# Mutations in an antibody Fv against a ribosomal L7Ae/L30e/S12e/Gadd45 family protein from Sporomusaceae

Target (residues unprefixed): MKPDAFKVSRKVVGIKQVSKAVERGEAVTVFVAADAEPRLVQGLLALLEKHNVPLDESATMQELGRACGIEVGASAVALLRDM

Starting Fv (heavy chain H:, light chain L:, each numbered sequentially): VH: EVQLLESGGGLVQPGGSLRLSCAVSGITLSNYIMNWVRQAPGKGLEWIGIILIDGSAKYATWAKGRFTISRDNSKNTVYLQMNSLRAEDTAVYYCARLPLGEGDIGALDLWGQGTLVTVSS VL: DIQMTQSPSSVSASVGDRVTITCQSSPSIDDDELSWYQQKPGKAPKLLIYEADTLESGVPSRFSGSGSGTDFTLTISSLQPEDFATYYCGGLDRYKATGTFGGGTKVEIK

Structure prediction before any mutation:
């Protein structure tokens, strides 16, 4: 995913917030950190498959945080539909 | 079993220095962000600073310049170096984990037992 | 830097009472950056609530959190003997990686 999409898109950060957005049909694309603990993200990954939401697993927690302007990092990020 | 254990506290004279350690067991420290928090006797919790996964650190304004947080991932240990100590630095010092991946950012879900630092003549 | 103003500083209550503690941030913070901690004498703090309203595992359902932006509330719906403790709100600005705590609220037996 290109850095420009992160800058302009509405987004939510964190496994719980991302999971909620997926359940509501609001998530366009979800990023899950490659270095996040598998047990913590396995539920989200299953949810993404069930809802057929595009998934990107190529970034680290630090890279995702940096792309979102978040110093502490991020395990999961969802880009949201407008409105 | 995940545990955080602070050590290195003790009695130190004003103007002195002390290095505290936070030994981490049960997890790989390199995957986690760690915080230092202190509590003076009879007082509230006071955030000192945070060390990020990349080893960079941020500090409360009052701590900047006197306190330094570092990590040694090969020893699974975080450090708090305290310099130019004063009586008001007397406190119990805690390390605490900030987990990413479960719940949200900003919650300290695991705390050590604390180590007492007393700054007195 | 974020400032957390917690009130009241203490409350005297009886077993079974409803207790409400407030935390006010300046500037505002995201809901998911606000947490509540319980501390008993001689012990380390224990996380109760994260993301403003989500209970940590093992925390009794009589604890609840609410609020957003600048105003946050911890409620104990029916106070139990083990709930007499000091409670702190805490916040972290995840964009700047800076944290803070409220001044604490001591819940005492009336």
């Amino acid at each position: 995913m290109k850095p420009d999409a992160f800058k302009v898109s509405r987004k939510v950060v964190g496994i719980k917030q991302v999971s909620k957005a997926v359940e509501r049909g609001e998530a366009v694309t979800v990023f899950v950190a490659a270095d996040a603990e598998p047990r913590l993200v396995q539920g989200l990954l299953a949810l993404l498959e069930k809802h057929n939401v595009p998934l990107d697993e190529s970034a680290t927690m630090q890279e995702l945080g940096r792309a979102c302007g978040i110093e502490v990092g991020a395990s999961a990020v969802a880009l949201l539909r407008d409105m | 079993e995940v545990q955080l254990l602070e050590s290195g506290g003790g009695l130190v004279q004003p103007g002195g220095s002390l290095r505290l350690s936070c030994a981490v067991s049960g997890i790989t420290l390199s995957n986690y962000i760690m915080n230092w928090v202190r509590q003076a006797p009879g007082k509230g919790l006071e955030w000192i600073g945070i060390i990020l996964i990349d080893g960079s650190a941020k500090y409360a304004t009052w701590a900047k310049g006197r306190f330094t947080i570092s990590r040694d991932n090969s020893k699974n240990t975080v450090y708090l170096q305290m310099n130019s100590l004063r009586a008001e630095d007397t406190a119990v010092y805690y390390c605490a984990r900030l987990p990413l991946g479960e719940g949200d950012i900003g919650a300290l879900d695991l705390w050590g037992q604390g180590t007492l630092v007393t700054v007195s003549s | 830097d974020i400032q957390m103003t917690q009130s009241p500083s203490s409350v005297s209550a009886s077993v079974g009472d409803r207790v409400t503690i407030t935390c006010q941030s300046s500037p505002s913070i995201d809901d998911d950056e606000l947490s509540w901690y319980q501390q008993k004498p001689g012990k380390a703090p224990k996380l109760l609530i994260y993301e403003a309203d989500t209970l940590e595992s093992g925390v009794p359902s009589r604890f609840s959190g609410s609020g957003s932006g600048t105003d946050f509330t911890l409620t104990i719906s029916s106070l139990q003997p083990e709930d007499f403790a000091t409670y702190y709100c805490g916040g972290l600005d995840r964009y700047k990686a800076t944290g803070t705590f409220g001044g604490g609220t001591k819940v005492e037996i009336k």

All structures and binding outcomes described here were computed, not measured.

## H:L52Y/L:E51M/L:R94Y

H:L52 packed on the target's E71 and V72, and L:E51 on K16. L:R94 lay against I70 and formed backbone hydrogen bonds with E71 and V72. The mutant was predicted to bind worse than the starting design, which was kept. It had no reliable pose, so crowding by the tyrosines could not be distinguished from loss of the acid beside K16.

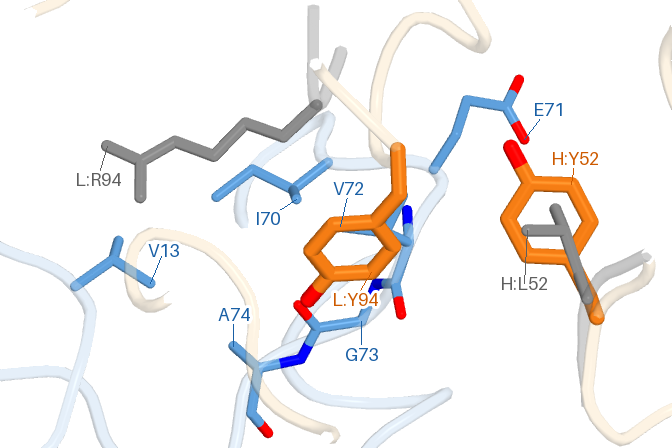
L:R94Y and H:L52Y overlaid on the earlier pose near I70, E71 and V72, with old side chains gray, new ones orange and target residues blue. Only one of the repeated predictions is pictured each time, with dashes for its possible hydrogen bonds; the discussion ignores those that don't recur across predictions.

## H:P99N/L:L92W

H:P99 had no steady target contact, and L:L92 only grazed V72. Following these mutations, the complex showed essentially unchanged predicted binding, and they were set aside. Neither new residue engaged the target further. H:K58 gained packing on E71, perhaps offsetting contacts lost with E37, M61 and the V72 backbone.

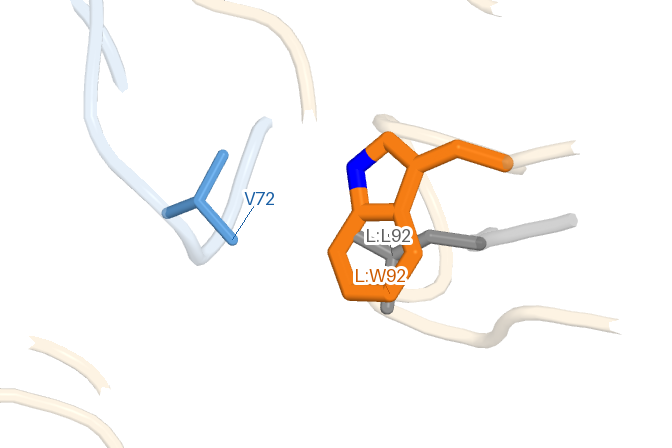
L:L92W beside V72.

## H:L100A/L:Y95T

H:L100 rested on M61 and L:Y95 on I70. The pair registered as probably neutral for predicted affinity and was not retained. Both smaller side chains only brushed the target, but L:T54 gained a hydrogen bond to K16 and L:R94 packed on V72, which may have compensated.

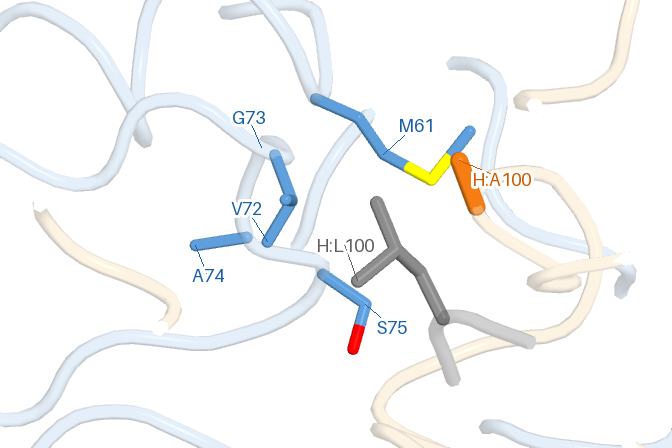
H:L100A near M61 and the V72–S75 loop.

## H:E102A/L:R94I

H:E102 packed on L40, while L:R94 contacted I70 and the adjoining backbone. According to the prediction, this variant bound much like the starting design, which remained the best. H:A102 scarcely reached L40, and H:D104 gained a hydrogen bond to the G14 backbone. L:I94 packed on I70 and V72 and preserved the backbone bonds, suggesting that an aliphatic side chain could replace the arginine here.

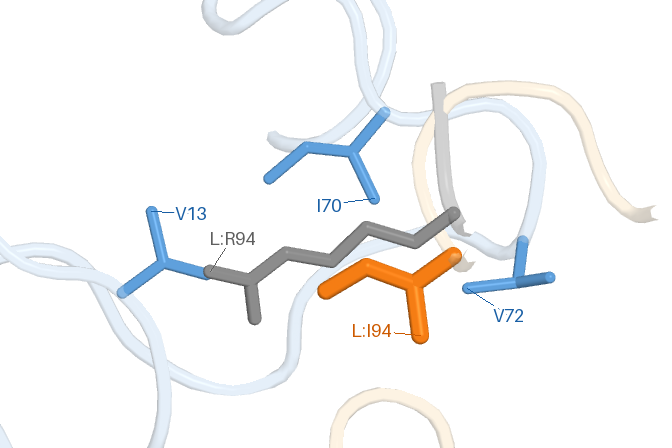
L:R94I with V13, I70 and V72.

## H:N31V/H:E102Y

H:N31 lightly touched M61, and H:E102 lay on L40. After these mutations, the binder was expected to hold the target more loosely, and they were dropped. No dependable pose emerged. An aromatic ring may have been too bulky near L40, although the valine could equally have been responsible.

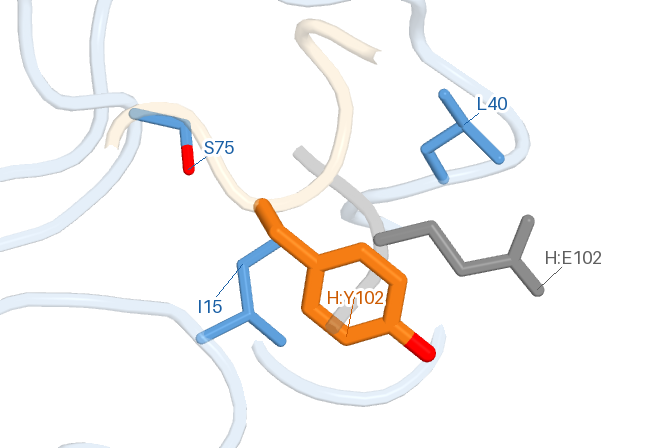
H:E102Y near I15, L40 and S75.

## H:G103Y/L:R94I/L:K96R

H:G103 and L:K96 made marginal contact with I15 and E71, respectively, and L:R94 sat on I70. Against the best design so far, still the original, the computed result was worse, with no reliable pose. Because L:R94I had been tolerated earlier, suspicion fell on the other mutations, particularly the replacement of a flexible CDR-H3 glycine with a large ring.

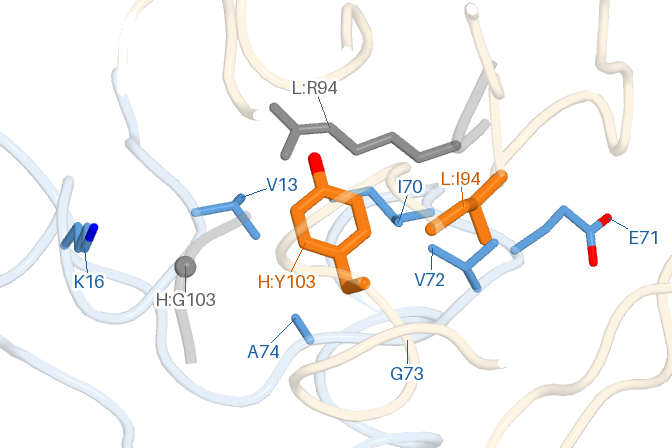
L:R94I and H:G103Y overlaid on the earlier pose near V13, K16 and the I70–A74 loop.

## H:E102I/L:D31Y/L:L92W

H:E102 packed on L40, L:D31 had no steady contact, and L:L92 skimmed V72. With these mutations the complex showed improved predicted binding and became the best design so far.

L:Y31 now packed on Q17, whereas H:I102 and L:W92 touched the target only lightly. H:K58 formed a salt bridge with E71 and H:D104 packed on A74, although L:R94 lost its backbone bonds. The tyrosine's broad face against the target helix was a plausible source of the gain, but it was not tested alone.

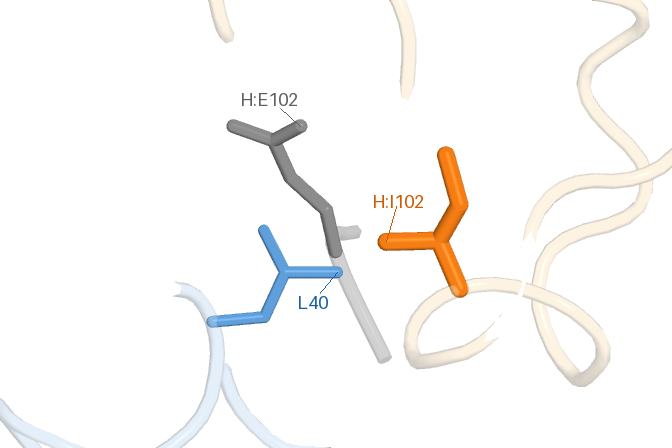
H:E102I beside L40.

## L:E51D/L:W92K

L:E51 packed on K16 and shared a backbone hydrogen bond with it, while L:W92 grazed V72. The prediction signalled a loss of affinity, and the pair was rejected. L:D51 kept both interactions, but L:K92 had no steady contact. H:D104 moved from A74 to G14, and H:R97 approached the like-charged R39. That repulsion, or lysine's poor match to the nonpolar V72, may have contributed.

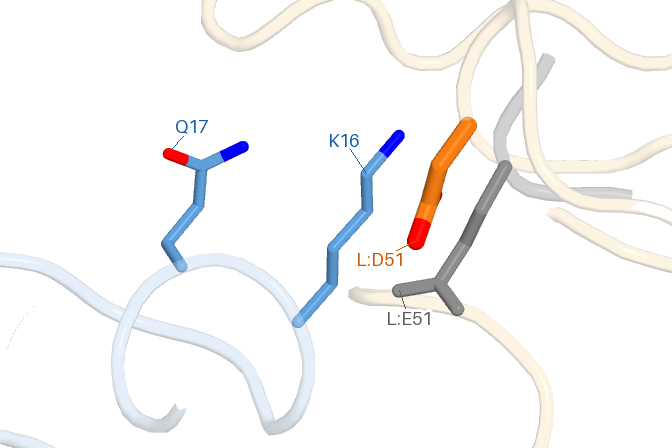
L:E51D near K16 and Q17.

## H:L52V/H:I105G

In the best design so far, H:L52 packed on E71, and H:I105 no longer had a steady contact. According to the prediction, this variant bound better, and it was carried forward. H:V52 packed on V72 instead, a more natural partner for a hydrophobic side chain, and L:D30 gained a hydrogen bond to Q17. H:G105 made no steady contact, so any contribution from it was presumably indirect.

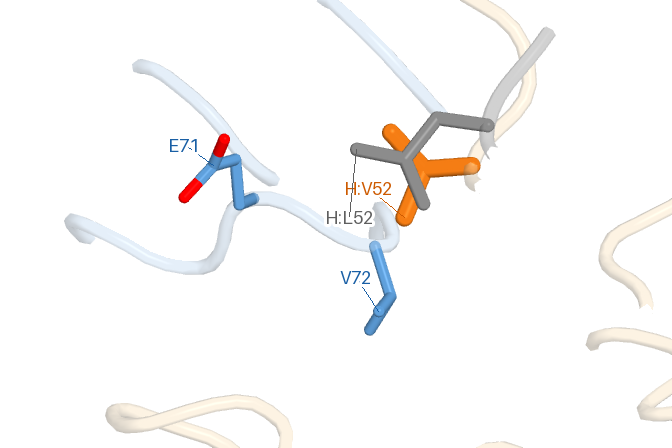
H:L52V beside E71 and V72.

## H:P99N/L:G99S

Neither H:P99 nor L:G99 contacted the target steadily. After these mutations, the modelled binder held on more tightly and became the new best design so far. The new residues also stayed clear of the target. H:D104 gained packing on S75, while H:I102 lost its packing on L40 and L:D32 its hydrogen bond to Q17. These contacts did not readily explain the gain. H:P99N had earlier been part of a neutral pair, so any benefit from loop reshaping may have depended on context.

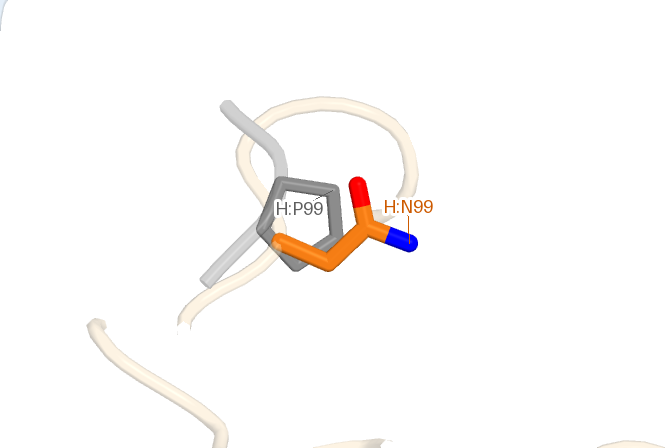
H:P99N, with no target residue close enough to be drawn.

## L:E51T/L:R94T

L:E51 engaged K16, and L:R94 now packed on V13 and I70. Relative to the best design so far, the predicted outcome was far worse, and the mutations were discarded. No pose could be trusted. Threonine removed the negative charge near K16 and offered less surface to V13 and I70, and either could have mattered.

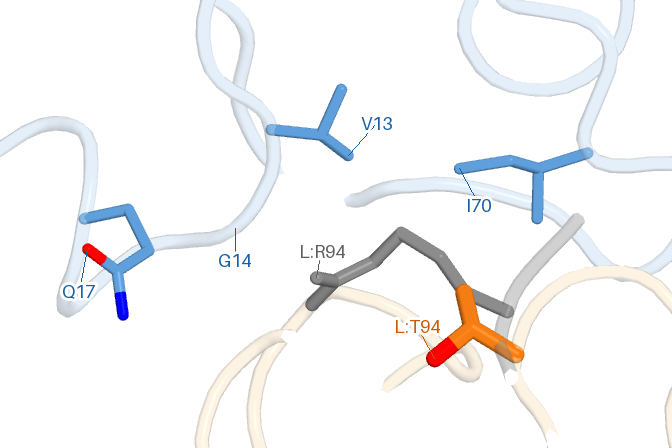
L:R94T near V13, G14, Q17 and I70.

## H:L100I/L:Y31P

H:L100 packed on M61, and L:Y31 by now spanned K16, Q17 and K20. Following this pair, predicted binding was severely impaired, and neither mutation was kept.

H:I100 retained M61 and added G73 and A74, and L:R94 recovered its backbone bonds. However, L:P31 had no steady contact, H:V52 left V72, and H:D104 lost its packing and backbone bond at S75. Removing the tyrosine from the helix seemed the likelier cause, though the isoleucine may have disturbed CDR-H3.

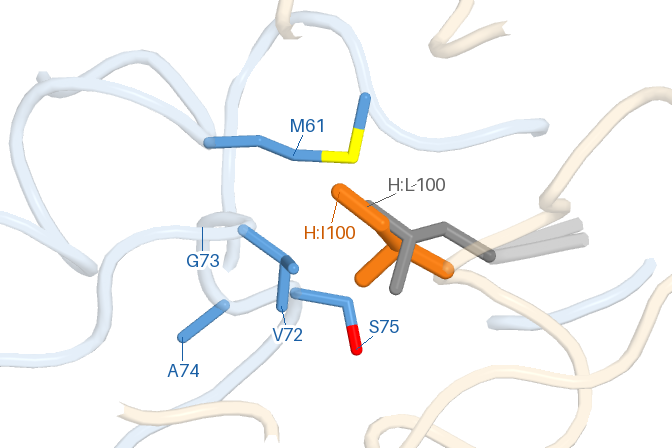
H:L100I with M61, G73, A74 and S75.

## H:I33V/H:S56I/L:D53G

H:I33 packed on V72, H:S56 hydrogen-bonded to E71, and L:D53 formed a salt bridge with K16. The calculation pointed to a large loss of affinity, so the best design so far stood.

H:V33 hardly reached V72, and H:I56 and L:G53 had no steady contacts. The pose shifted, giving H:D54 a salt bridge with R66 and placing H:L98 on V72, but separating H:V52 from V72 and breaking the H:D104 bonds to S75. Losing polar partners for both E71 and K16 probably helped to unseat the binder.

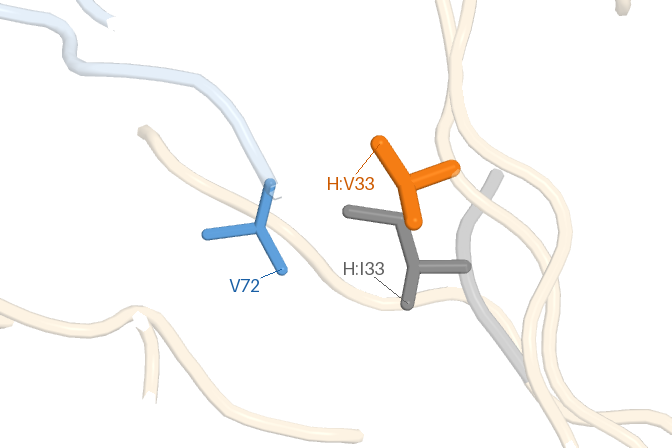
H:I33V beside V72.

## L:D32V/L:Y95F

L:D32 lay against Q17 and L:Y95 against I70. According to the prediction, this variant bound far worse, and it was not adopted. It lacked a credible pose. Since phenylalanine preserved the ring and threonine had been tolerated at L:95 in the starting background, the hydrophobic valine beside Q17 was suspect. Both tyrosine and threonine carry a hydroxyl, however, so its loss could not be dismissed.

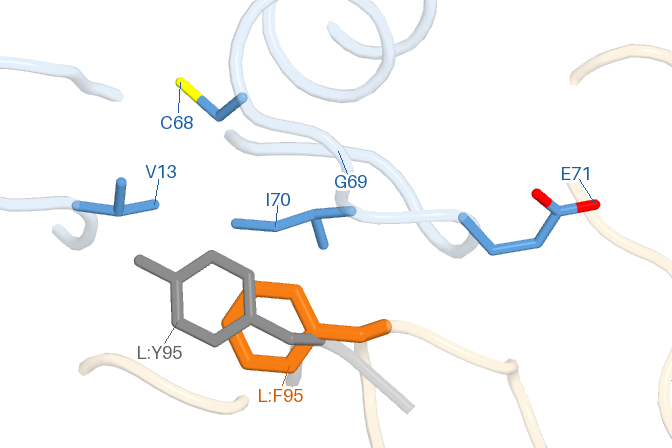
L:Y95F near V13 and the C68–E71 segment.

## H:K58R/L:Y31R/L:Y95E

H:K58 formed a salt bridge with E71, L:Y31 covered K16, Q17 and K20, and L:Y95 packed on I70. After these mutations, the binder was predicted to hold on far more loosely, and they were abandoned. Without a reliable pose, the cause remained conjectural. H:R58 conserved its charge, but L:R31 would have faced the target's lysines, and L:E95 would have placed an acid near I70 and E71.

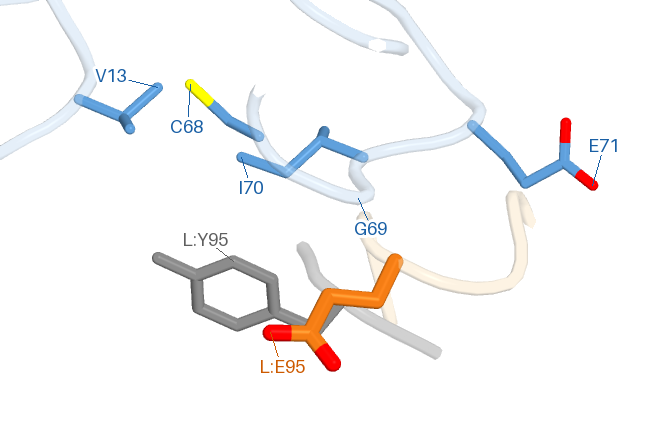
L:Y95E near G69, I70 and E71.

## H:S56K/L:D32Y/L:T54Y

H:S56 hydrogen-bonded to E71, L:D32 packed on Q17, and L:T54 hydrogen-bonded to K16. Compared with the best design so far, computed binding was far worse, and the mutations were not retained.

Each new residue still reached the target: H:K56 formed a salt bridge with E71, L:Y32 packed on Q17, and L:Y54 packed on K16. Yet the L:54 hydrogen bond was gone, L:D30 lost Q17, and H:D104 stopped packing on S75. The rings may have displaced polar interactions worth more than the new salt bridge.

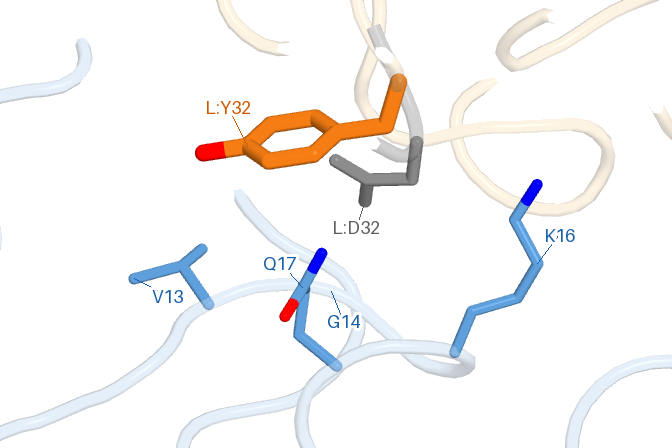
L:D32Y near V13, G14, K16 and Q17.

## The final design and the target's preferences

The best design overall combined H:L52V/H:P99N/H:E102I/H:I105G/L:D31Y/L:L92W/L:G99S. It had a confidently modelled interface and was predicted to bind far better than the starting design.

Final sequence: VH: EVQLLESGGGLVQPGGSLRLSCAVSGITLSNYIMNWVRQAPGKGLEWIGIIVIDGSAKYATWAKGRFTISRDNSKNTVYLQMNSLRAEDTAVYYCARLNLGIGDGGALDLWGQGTLVTVSS VL: DIQMTQSPSSVSASVGDRVTITCQSSPSIDYDELSWYQQKPGKAPKLLIYEADTLESGVPSRFSGSGSGTDFTLTISSLQPEDFATYYCGGWDRYKATSTFGGGTKVEIK

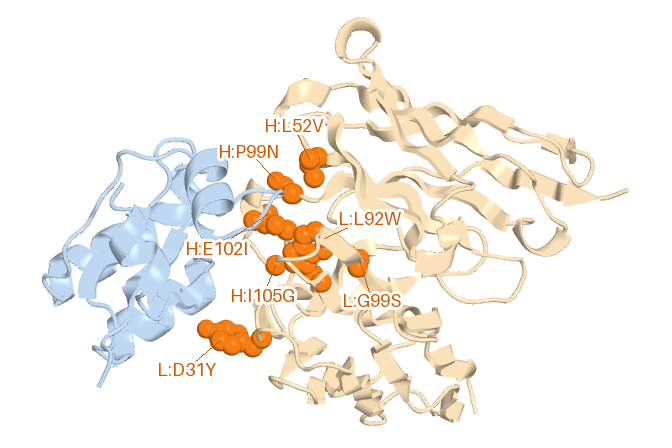
The final complex, with the target pale blue, the binder pale orange and the mutated side chains as orange spheres.

Because mutations were always combined, the preferences at individual positions remained inferences. Along the helix bearing K16, Q17 and K20, the predictions favored an aromatic residue at L:31 surrounded by acidic and small polar side chains. L:D30 and L:D32 met Q17, while L:E51, L:D53 and L:T54 met K16.

At the I70–V72 loop, they favored nonpolar surface: H:I33, a compact H:V52 and L:W92 on V72, with L:Y95 and L:R94 on I70. The intervening E71 was served by the hydroxyl of H:S56 and the positive charge of H:K58, although the like-charged H:D54 remained close. In CDR-H3, H:D104 hydrogen-bonded to S75 and the I15 backbone, while H:L100 covered M61 but appeared less critical in the starting background.

The predictions argued against replacing L:Y31 with proline or a positive residue, removing the acids around K16 and Q17, and introducing bulky rings at H:52, H:102, H:103, L:32 or L:54. New contacts did not compensate when the established ones at the helix, V72 and S75 were lost.